The target is an OmpA-like domain-containing protein from unclassified Elusimicrobiota.

Target sequence: MQKLIVLDDTHFEFDSATLTKEGAKIVIQNIQIPRETPEAKIRIAGYASASGTEEYNQKLSERRAKSVKEILIAGNIAPERLTTIGYGETRPVLFEPMPKHIDSKEARANMRVLFEIIVK

Starting nanobody, numbered sequentially along the chain: EVQLVESGGGVVQPGGSLRLSCAASGSISRLRAMAWYRQAPGKQRELVALILRGGSEVSADSVKGRFTISRVNAKDTVYLQMNSLRPEDTALYYCYMVFGEGDDYSPYWGQGTLVTVSS

This is the structural model for those sequences.
Amino acid sequence: MQKLIVLDDTHFEFDSATLTKEGAKIVIQNIQIPRETPEAKIRIAGYASASGTEEYNQKLSERRAKSVKEILIAGNIAPERLTTIGYGETRPVLFEPMPKHIDSKEARANMRVLFEIIVK
Amino acid sequence: EVQLVESGGGVVQPGGSLRLSCAASGSISRLRAMAWYRQAPGKQRELVALILRGGSEVSADSVKGRFTISRVNAKDTVYLQMNSLRPEDTALYYCYMVFGEGDDYSPYWGQGTLVTVSS
Repeated sequence: MQKLIVLDDTHFEFDSATLTKEGAKIVIQNIQIPRETPEAKIRIAGYASASGTEEYNQKLSERRAKSVKEILIAGNIAPERLTTIGYGETRPVLFEPMPKHIDSKEARANMRVLFEIIVK
Repeated sequence: EVQLVESGGGVVQPGGSLRLSCAASGSISRLRAMAWYRQAPGKQRELVALILRGGSEVSADSVKGRFTISRVNAKDTVYLQMNSLRPEDTALYYCYMVFGEGDDYSPYWGQGTLVTVSS
């Protein structure tokens, strides 16, 4: 089974990779599934809004994914179970086979950090 | 090698306060994170609060800002300030520290200090 946890821009401090208390709480609230299933892998994908430069957004998305990883490690999840990747502003709306009428500019402006818990 | 020693547990009345401390022996130059966990009788061990190297801290909903984790930068010590204690906070409290960088991962647990909240 796979579980998808989504953090949006409001779960990070303004223009930062530092999680707010609410953002970190969401990560912690969902940590029991990987702790109860030690073989589970976790993919952490970061996305940024389109409002900065491509280079800046790439770095921000990477740092945000890493910040989530650090909370999981602090919650006793081994690092070898964790994969991070940053997509910057380059990946539009994730995972939704939405109608082709998706407004990609607005979707990209509100990009989120996405982490996927893959239970096998 | 790191060893963790908790102290500060005890018996306290509801509404009271306690401060737990955890001292680490050995070098903490590679310290990544510190946390407090607790385990009540018949329950699984649960995260209470954590603090990352950069100072970000988080606590569980069950302690709703009543508990504060902190670190003194000049010492190998992490604290848990517990205020407005309730009977459901009764548990064995464990210190947890993790060391390493990147994929290096070295977790350490203390032996626990008992907190009892009763009338």

Every structure and every statement about binding here comes from computation rather than experiment.

Predicted binding to the target after arginine in place of the binder's Ser56: unchanged. The serine, in CDR2, only grazes the target's Thr18, whereas arginine hydrogen-bonds to the backbone of Leu19 and rests against Thr20 in the same target loop. The cost of ordering a long, flexible side chain may cancel these gains. The starting design remains the incumbent, the design each new variant is built on and compared with.

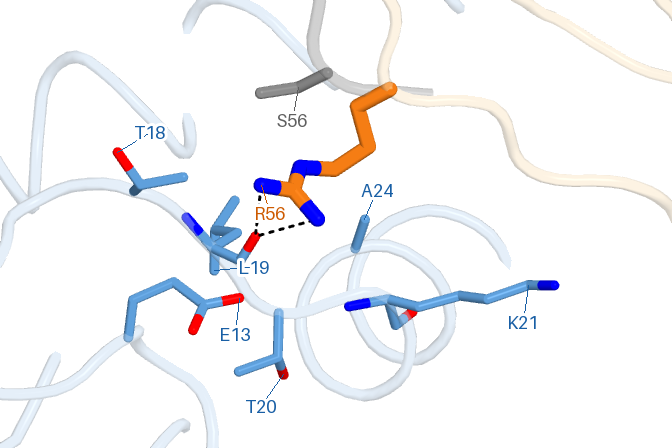
Arginine in place of Ser56 near the target's Thr18, Leu19 and Thr20, with the old side chain gray, the new one orange and target residues blue. Here and below, any dashes link polar atoms that lie close in one sampled model; the text follows the consensus of the predictions, so the two can differ.

Alanine in place of Gly54 on the binder leaves modelled binding level with the incumbent. Neither residue makes a lasting contact from this CDR2 position, so the added methyl group appears to have nothing to work on. Glycine stays.

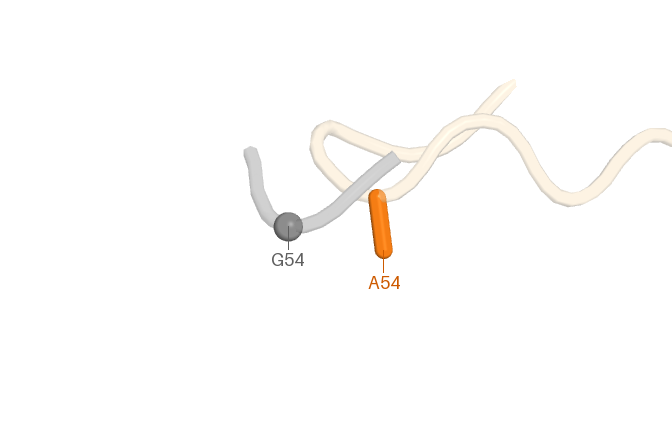
Alanine in place of Gly54, with no target residue close enough to draw.

The verdict on tryptophan in place of both Val98 and Asp103, in CDR3, is greatly reduced predicted binding. Originally the valine just reaches the target's Ile73, and the aspartate skims Lys69 and Pro79. The variant cannot be placed reliably on the target. Two large rings may be more than these sites can hold, but neither can be blamed separately, and both are dropped.

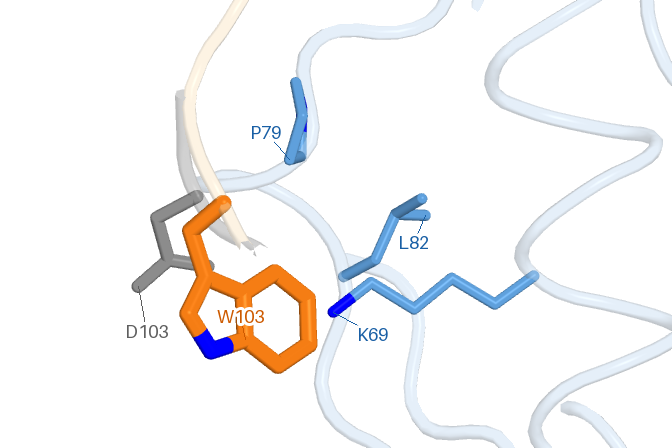
Tryptophan in place of Asp103, laid onto the earlier pose near the target's Lys69, Pro79 and Leu82.

Computed binding after phenylalanine in place of Leu52 and threonine in place of Tyr105: sharply reduced. In the incumbent, CDR2's Leu52 leans on the target's Glu70, while CDR3's Tyr105 covers Ile73, Ala78 and Pro79 and hydrogen-bonds to Asn76. No dependable binding arrangement emerges for the variant. Threonine is probably too small to replace the ring, though the bulkier residue at 52 could also interfere. Neither is kept.

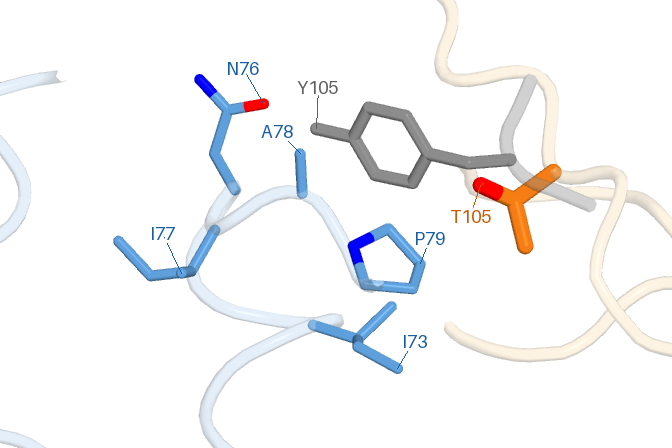
Threonine in place of Tyr105, laid onto the earlier pose near the target's Ile73, Asn76, Ala78 and Pro79.

Isoleucine in place of Asp103 with lysine in place of Tyr105 takes predicted binding far below the incumbent's. The variant's position on the target is uncertain, so its contacts cannot be read. Plausibly, lysine is a poor cover for the largely nonpolar patch under the tyrosine, and removing the aspartate takes a negative charge away from the target's Lys69. The pair is discarded.

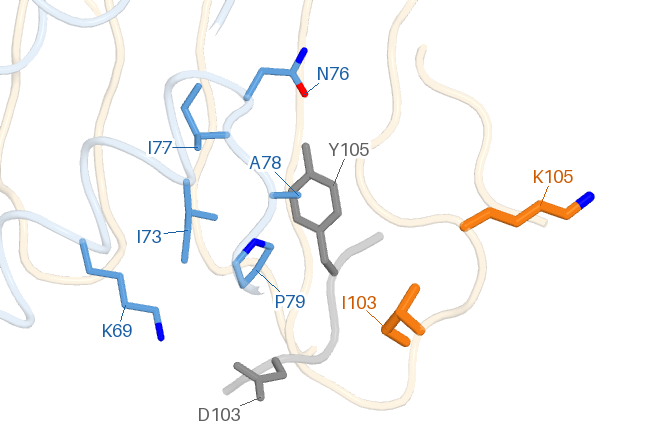
Lysine in place of Tyr105 and isoleucine in place of Asp103, laid onto the earlier pose near the target's Lys69, Ile73 and Pro79.

The verdict on tyrosine in place of Leu50 and glutamate in place of Tyr105 is much weaker modelled binding. Leu50, in CDR2, sits against the target's Ile28 and Ala74, where a ring might crowd the fit, and glutamate puts a charge where Tyr105 meets Ile73 and Pro79. Again no trustworthy complex results, and the incumbent stands. Suspicion falls on losing Tyr105, but each of these replacements comes with a second substitution.

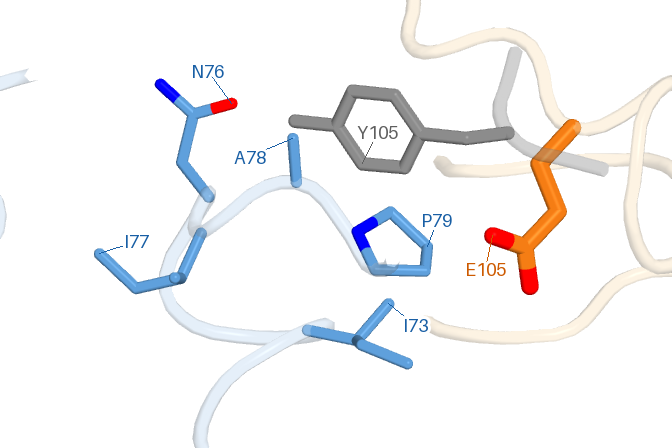
Glutamate in place of Tyr105, laid onto the earlier pose near the target's Ile73, Asn76, Ala78 and Pro79.

Predicted binding after glutamine in place of Ala35: greatly reduced. This CDR1 alanine makes only light contact with the target's Ala74, yet changing it alone leaves no reliable placement for the binder. The likely reading is that the site has no room for a longer, polar side chain. A light contact need not mean free space, and alanine is retained.

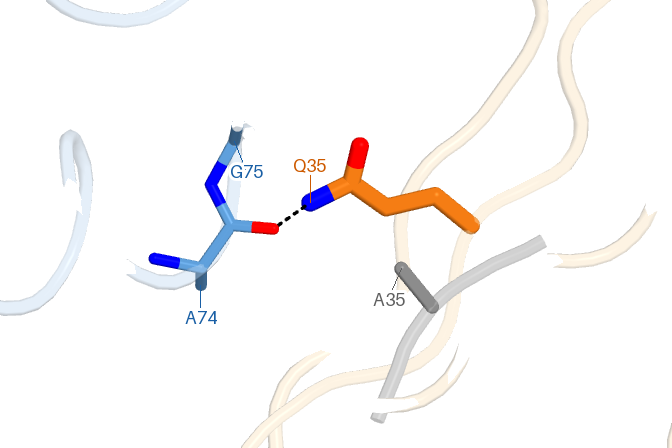
Glutamine in place of Ala35 near the target's Ala74 and Gly75.

Lysine in place of Ala35 with isoleucine in place of Leu50 sends computed binding far down against the incumbent, with no credible arrangement of the complex. Like glutamine, lysine presumably crowds the approach to the target's Ala74, and it adds a charge. That could explain the whole loss, so how isoleucine suits Ile28 and Ala74 remains unknown. Both are rejected.

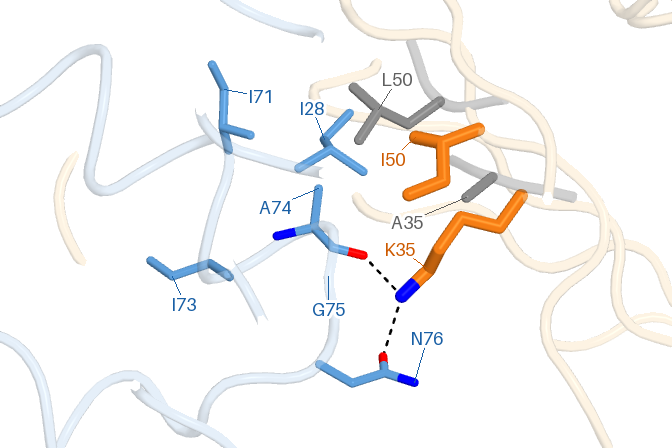
Isoleucine in place of Leu50 and lysine in place of Ala35 near the target's Ile28, Ile71 and Ala74.

The verdict on threonine in place of Ser56 is improved predicted binding. Where serine brushes the target's Thr18, threonine hydrogen-bonds to the backbone of Leu19. Elsewhere, the binder's framework Tyr37 gains a hydrogen bond to the backbone of Ala74, and Tyr105 trades the target's Asn76 and Ala78 for packing and a hydrogen bond with Glu70. Arginine also reaches Leu19, without benefit, so the advantage may lie in making that bond with a short, less mobile side chain, or in the wider adjustment. This variant becomes the incumbent.

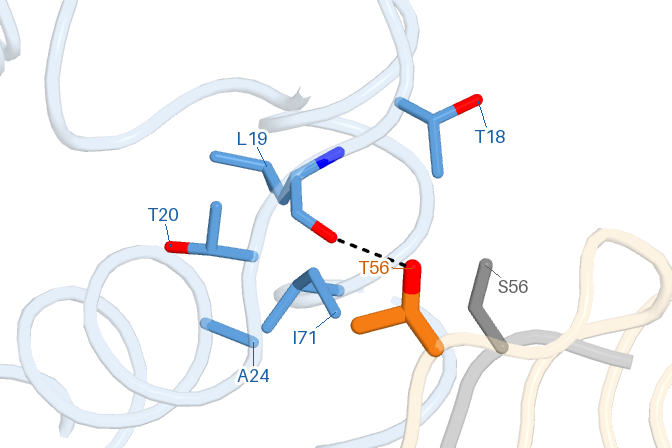
Threonine in place of Ser56 near the target's Thr18, Leu19 and Thr20.

Modelled binding after phenylalanine in place of Asp103: sharply reduced. The aspartate has no persistent contact in this incumbent, and the ring only skims the target's Lys69 and Pro79. Although Tyr105 regains Ala78, the binder's Tyr37, Thr56 and Tyr96 lose hydrogen bonds to the backbone of the target's Ala74, Leu19 and Ile73, respectively. The ring seems to unsettle the whole interface, and aspartate stays.

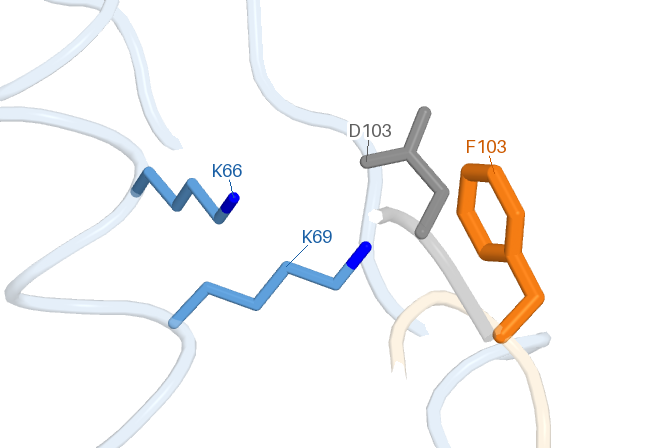
Phenylalanine in place of Asp103 near the target's Lys66 and Lys69.

Aspartate in place of Arg32 with leucine in place of Glu57 puts predicted binding far below the incumbent's. CDR1's Arg32 forms a salt bridge with the target's Glu70, and aspartate turns this into a meeting of like charges. At 57, in CDR2, both residues merely graze the target's Lys21, but leucine offers it no opposite charge. Either electrostatic change could contribute, and neither is carried forward.

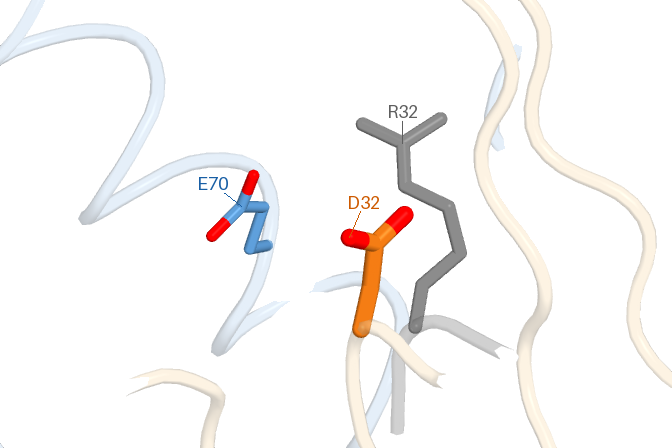
Aspartate in place of Arg32 near the target's Glu70.

The verdict on tyrosine in place of Arg53 is improved computed binding. Neither side chain holds a contact with the target, so the effect is presumably indirect, perhaps through the shape or charge of CDR2. The binder's Asp103 gains a salt bridge with the target's Lys66, and Pro107 settles against Pro79. In exchange, the binder's Ala33 leaves Ala74, Tyr37 loses its hydrogen bond to the Gly75 backbone, and Asp61 loses its salt bridge with Lys25. Tyr53 joins Thr56 in the new incumbent.

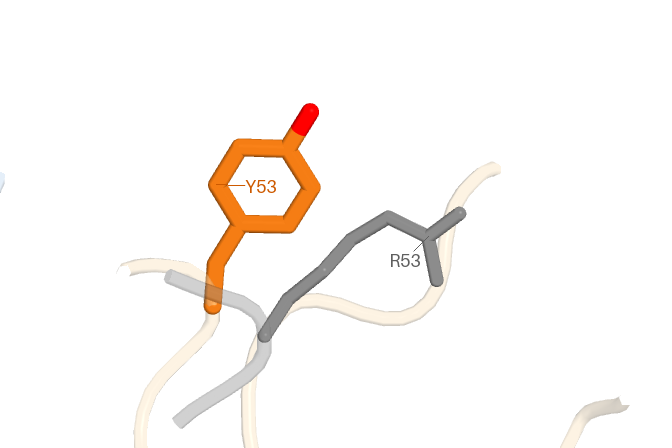
Tyrosine in place of Arg53, with no target residue near enough to show.

Predicted binding after histidine in place of Tyr105: reduced. Histidine keeps the tyrosine's partners, lying against the target's Lys69, Glu70, Ile73 and Pro79 and hydrogen-bonding to Glu70. The binder's Tyr37 loses a hydrogen bond to the backbone of Asn76, while Asp61 recovers its salt bridge with Lys25. A smaller, more polar ring probably covers the same patch less well, so tyrosine is kept.

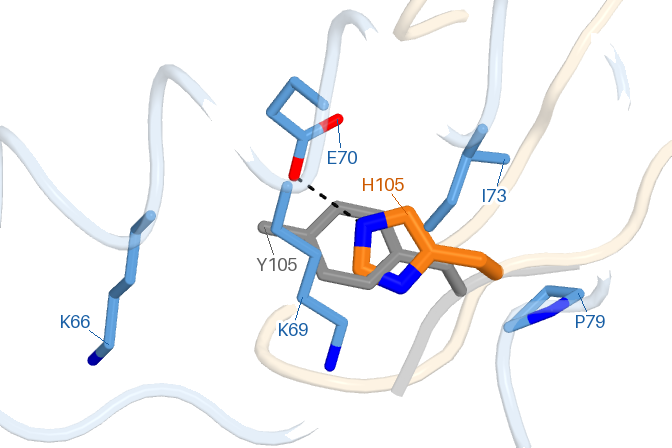
Histidine in place of Tyr105 near the target's Lys69, Glu70, Ile73 and Pro79.

Glutamate in place of Arg32 with leucine in place of Pro107 leaves modelled binding about even with the incumbent. Glutamate still lies against the target's Glu70, but like charges replace the salt bridge, and the binder's Asp103 also loses its bridge to Lys66. Leucine, in CDR3, takes over proline's contact with the target's Pro79. The contacts do not explain the even result. Leucine may compensate, or the salt bridges may be worth less than they look. The incumbent is retained.

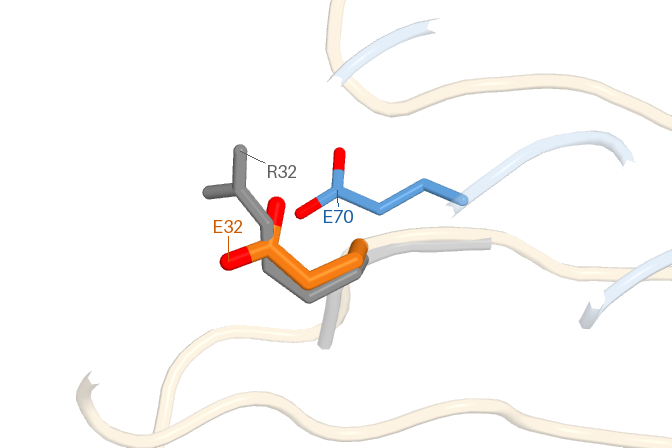
Glutamate in place of Arg32 near the target's Glu70.

The verdict on arginine in place of Tyr53 and threonine in place of Glu57 is reduced predicted binding. Position 53 still touches nothing steadily, and threonine, like glutamate, only brushes the target's Lys21. The binder's Ala33, Tyr37 and Asp61 recover their earlier contacts with Ala74, Gly75 and Lys25, while Pro107 leaves Pro79. This largely undoes the shift seen with Tyr53, suggesting that the reversal matters, although threonine's share is unknown. Tyr53 and Glu57 stay.

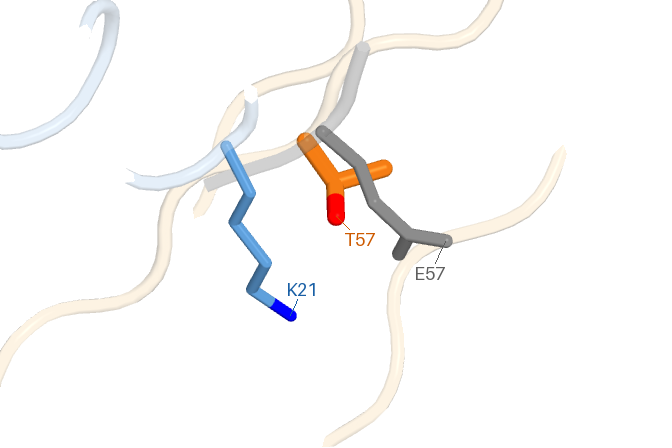
Threonine in place of Glu57 near the target's Lys21.

Computed binding after phenylalanine in place of Leu52 and proline in place of Gly102: greatly reduced. Phenylalanine meets the target's Ile71, as leucine now does, and position 102 makes no stable contact either way. The binder's Tyr37 regains the Gly75 backbone, but Thr56 loses its bond to Leu19, and Tyr105 comes off Lys69 and Pro79. The ring may displace CDR2, or proline may restrict a CDR3 bend that glycine allows. Both are dropped.

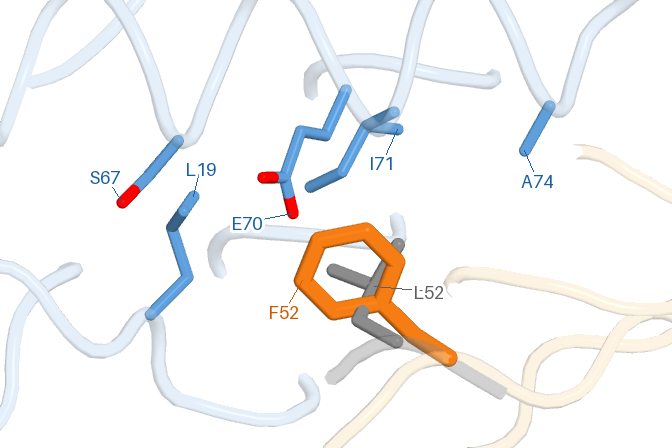
Phenylalanine in place of Leu52 near the target's Leu19, Glu70 and Ile71.

Alanine in place of Gly54 with arginine in place of Glu101 raises predicted binding above the incumbent's. Alanine now rests against the target's Thr18, which glycine does not, while CDR3 position 101 has no regular partner before or after. Alanine made no difference in the starting design, so Thr56 and Tyr53 may have brought it within reach. The charge reversal at 101 could also help from a distance, and the credit cannot be divided. Both enter the incumbent.

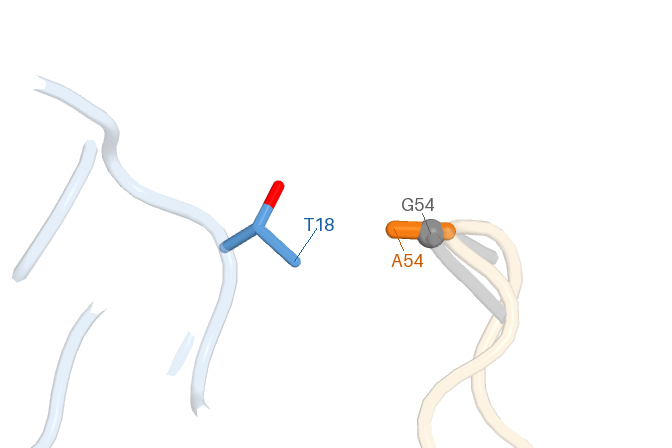
Alanine in place of Gly54 near the target's Thr18.

The verdict on isoleucine in place of Arg30 and alanine in place of Gly100 is unchanged modelled binding. These positions, in CDR1 and CDR3, do not engage the target with either the old or the new residues, so the added nonpolar surface apparently goes unused. Neither is adopted.

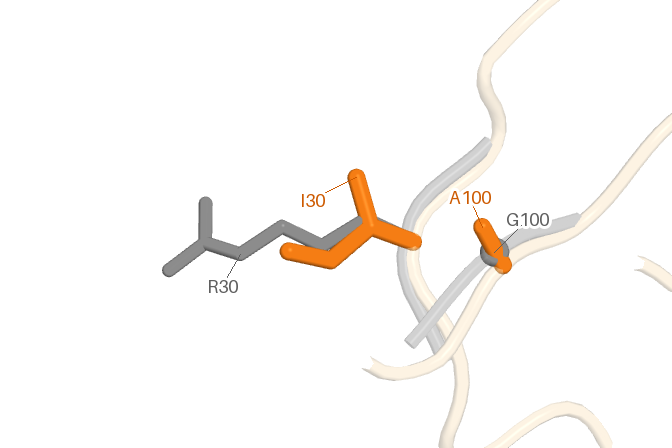
Isoleucine in place of Arg30 and alanine in place of Gly100, with no target residue within drawing range.

Predicted binding after isoleucine in place of Arg30 alone: unchanged. Again neither residue keeps a contact with the target. This suggests that the previous pair consists of two neutral substitutions rather than two that cancel. Arginine stays.

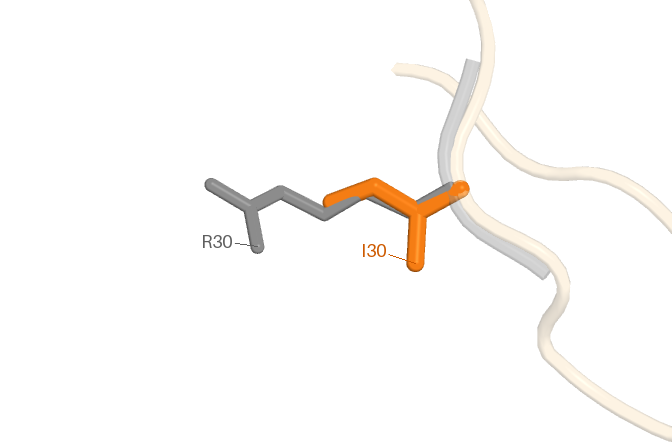
Isoleucine in place of Arg30, with no target residue close enough to appear.

The best design overall carries Tyr53, Ala54, Thr56 and Arg101. Its predicted binding is far better than the starting nanobody's, and its interface is modelled with confidence.

Final sequence: EVQLVESGGGVVQPGGSLRLSCAASGSISRLRAMAWYRQAPGKQRELVALILYAGTEVSADSVKGRFTISRVNAKDTVYLQMNSLRPEDTALYYCYMVFGRGDDYSPYWGQGTLVTVSS

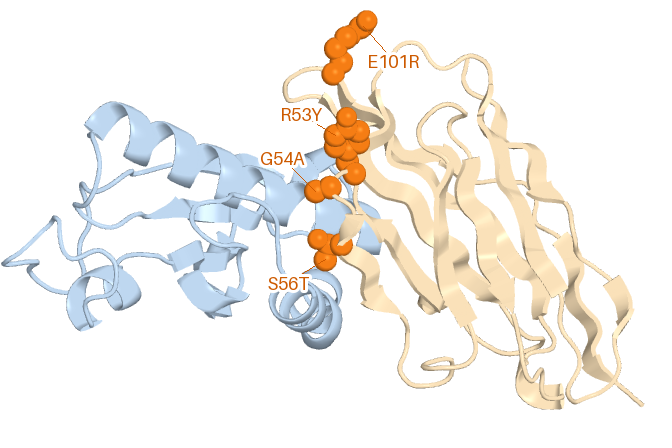
The final complex, with the target pale blue, the binder pale orange and side chains that differ from the start as orange spheres.

The predictions favor a binder that covers the target's helical surface with moderately sized nonpolar side chains: Leu47, Leu50 and Val58 against Ile28, Leu50 and Leu52 against Ile71, and Val98 against Ile73. They also favor tyrosines that reach polar groups around this surface. The binder's Tyr37 hydrogen-bonds to the backbone of Ala74 and Asn76, and Tyr96 to that of Ile73. Tyr105 spans the target's Lys69, Glu70, Ile73 and Pro79, where even histidine is computed to do less well. At the target's loop, small residues fit, with Thr56 bonding to the Leu19 backbone and Ala54 against Thr18. Tyrosine is preferred to arginine at binder position 53, apparently indirectly.

Among charged positions, the predictions favor keeping Asp103 opposite the target's Lys66. Arg32 pairs with the target's Glu70 but appears less essential, and the binder's Lys64 remains near the like-charged Lys25, a mismatch left untested. The predictions argue against long polar side chains at binder position 35, bulky hydrophobic ones at 103 and replacing Tyr105. Larger rings at 50, 52 and 98 also call for caution, though they are seen only alongside other substitutions.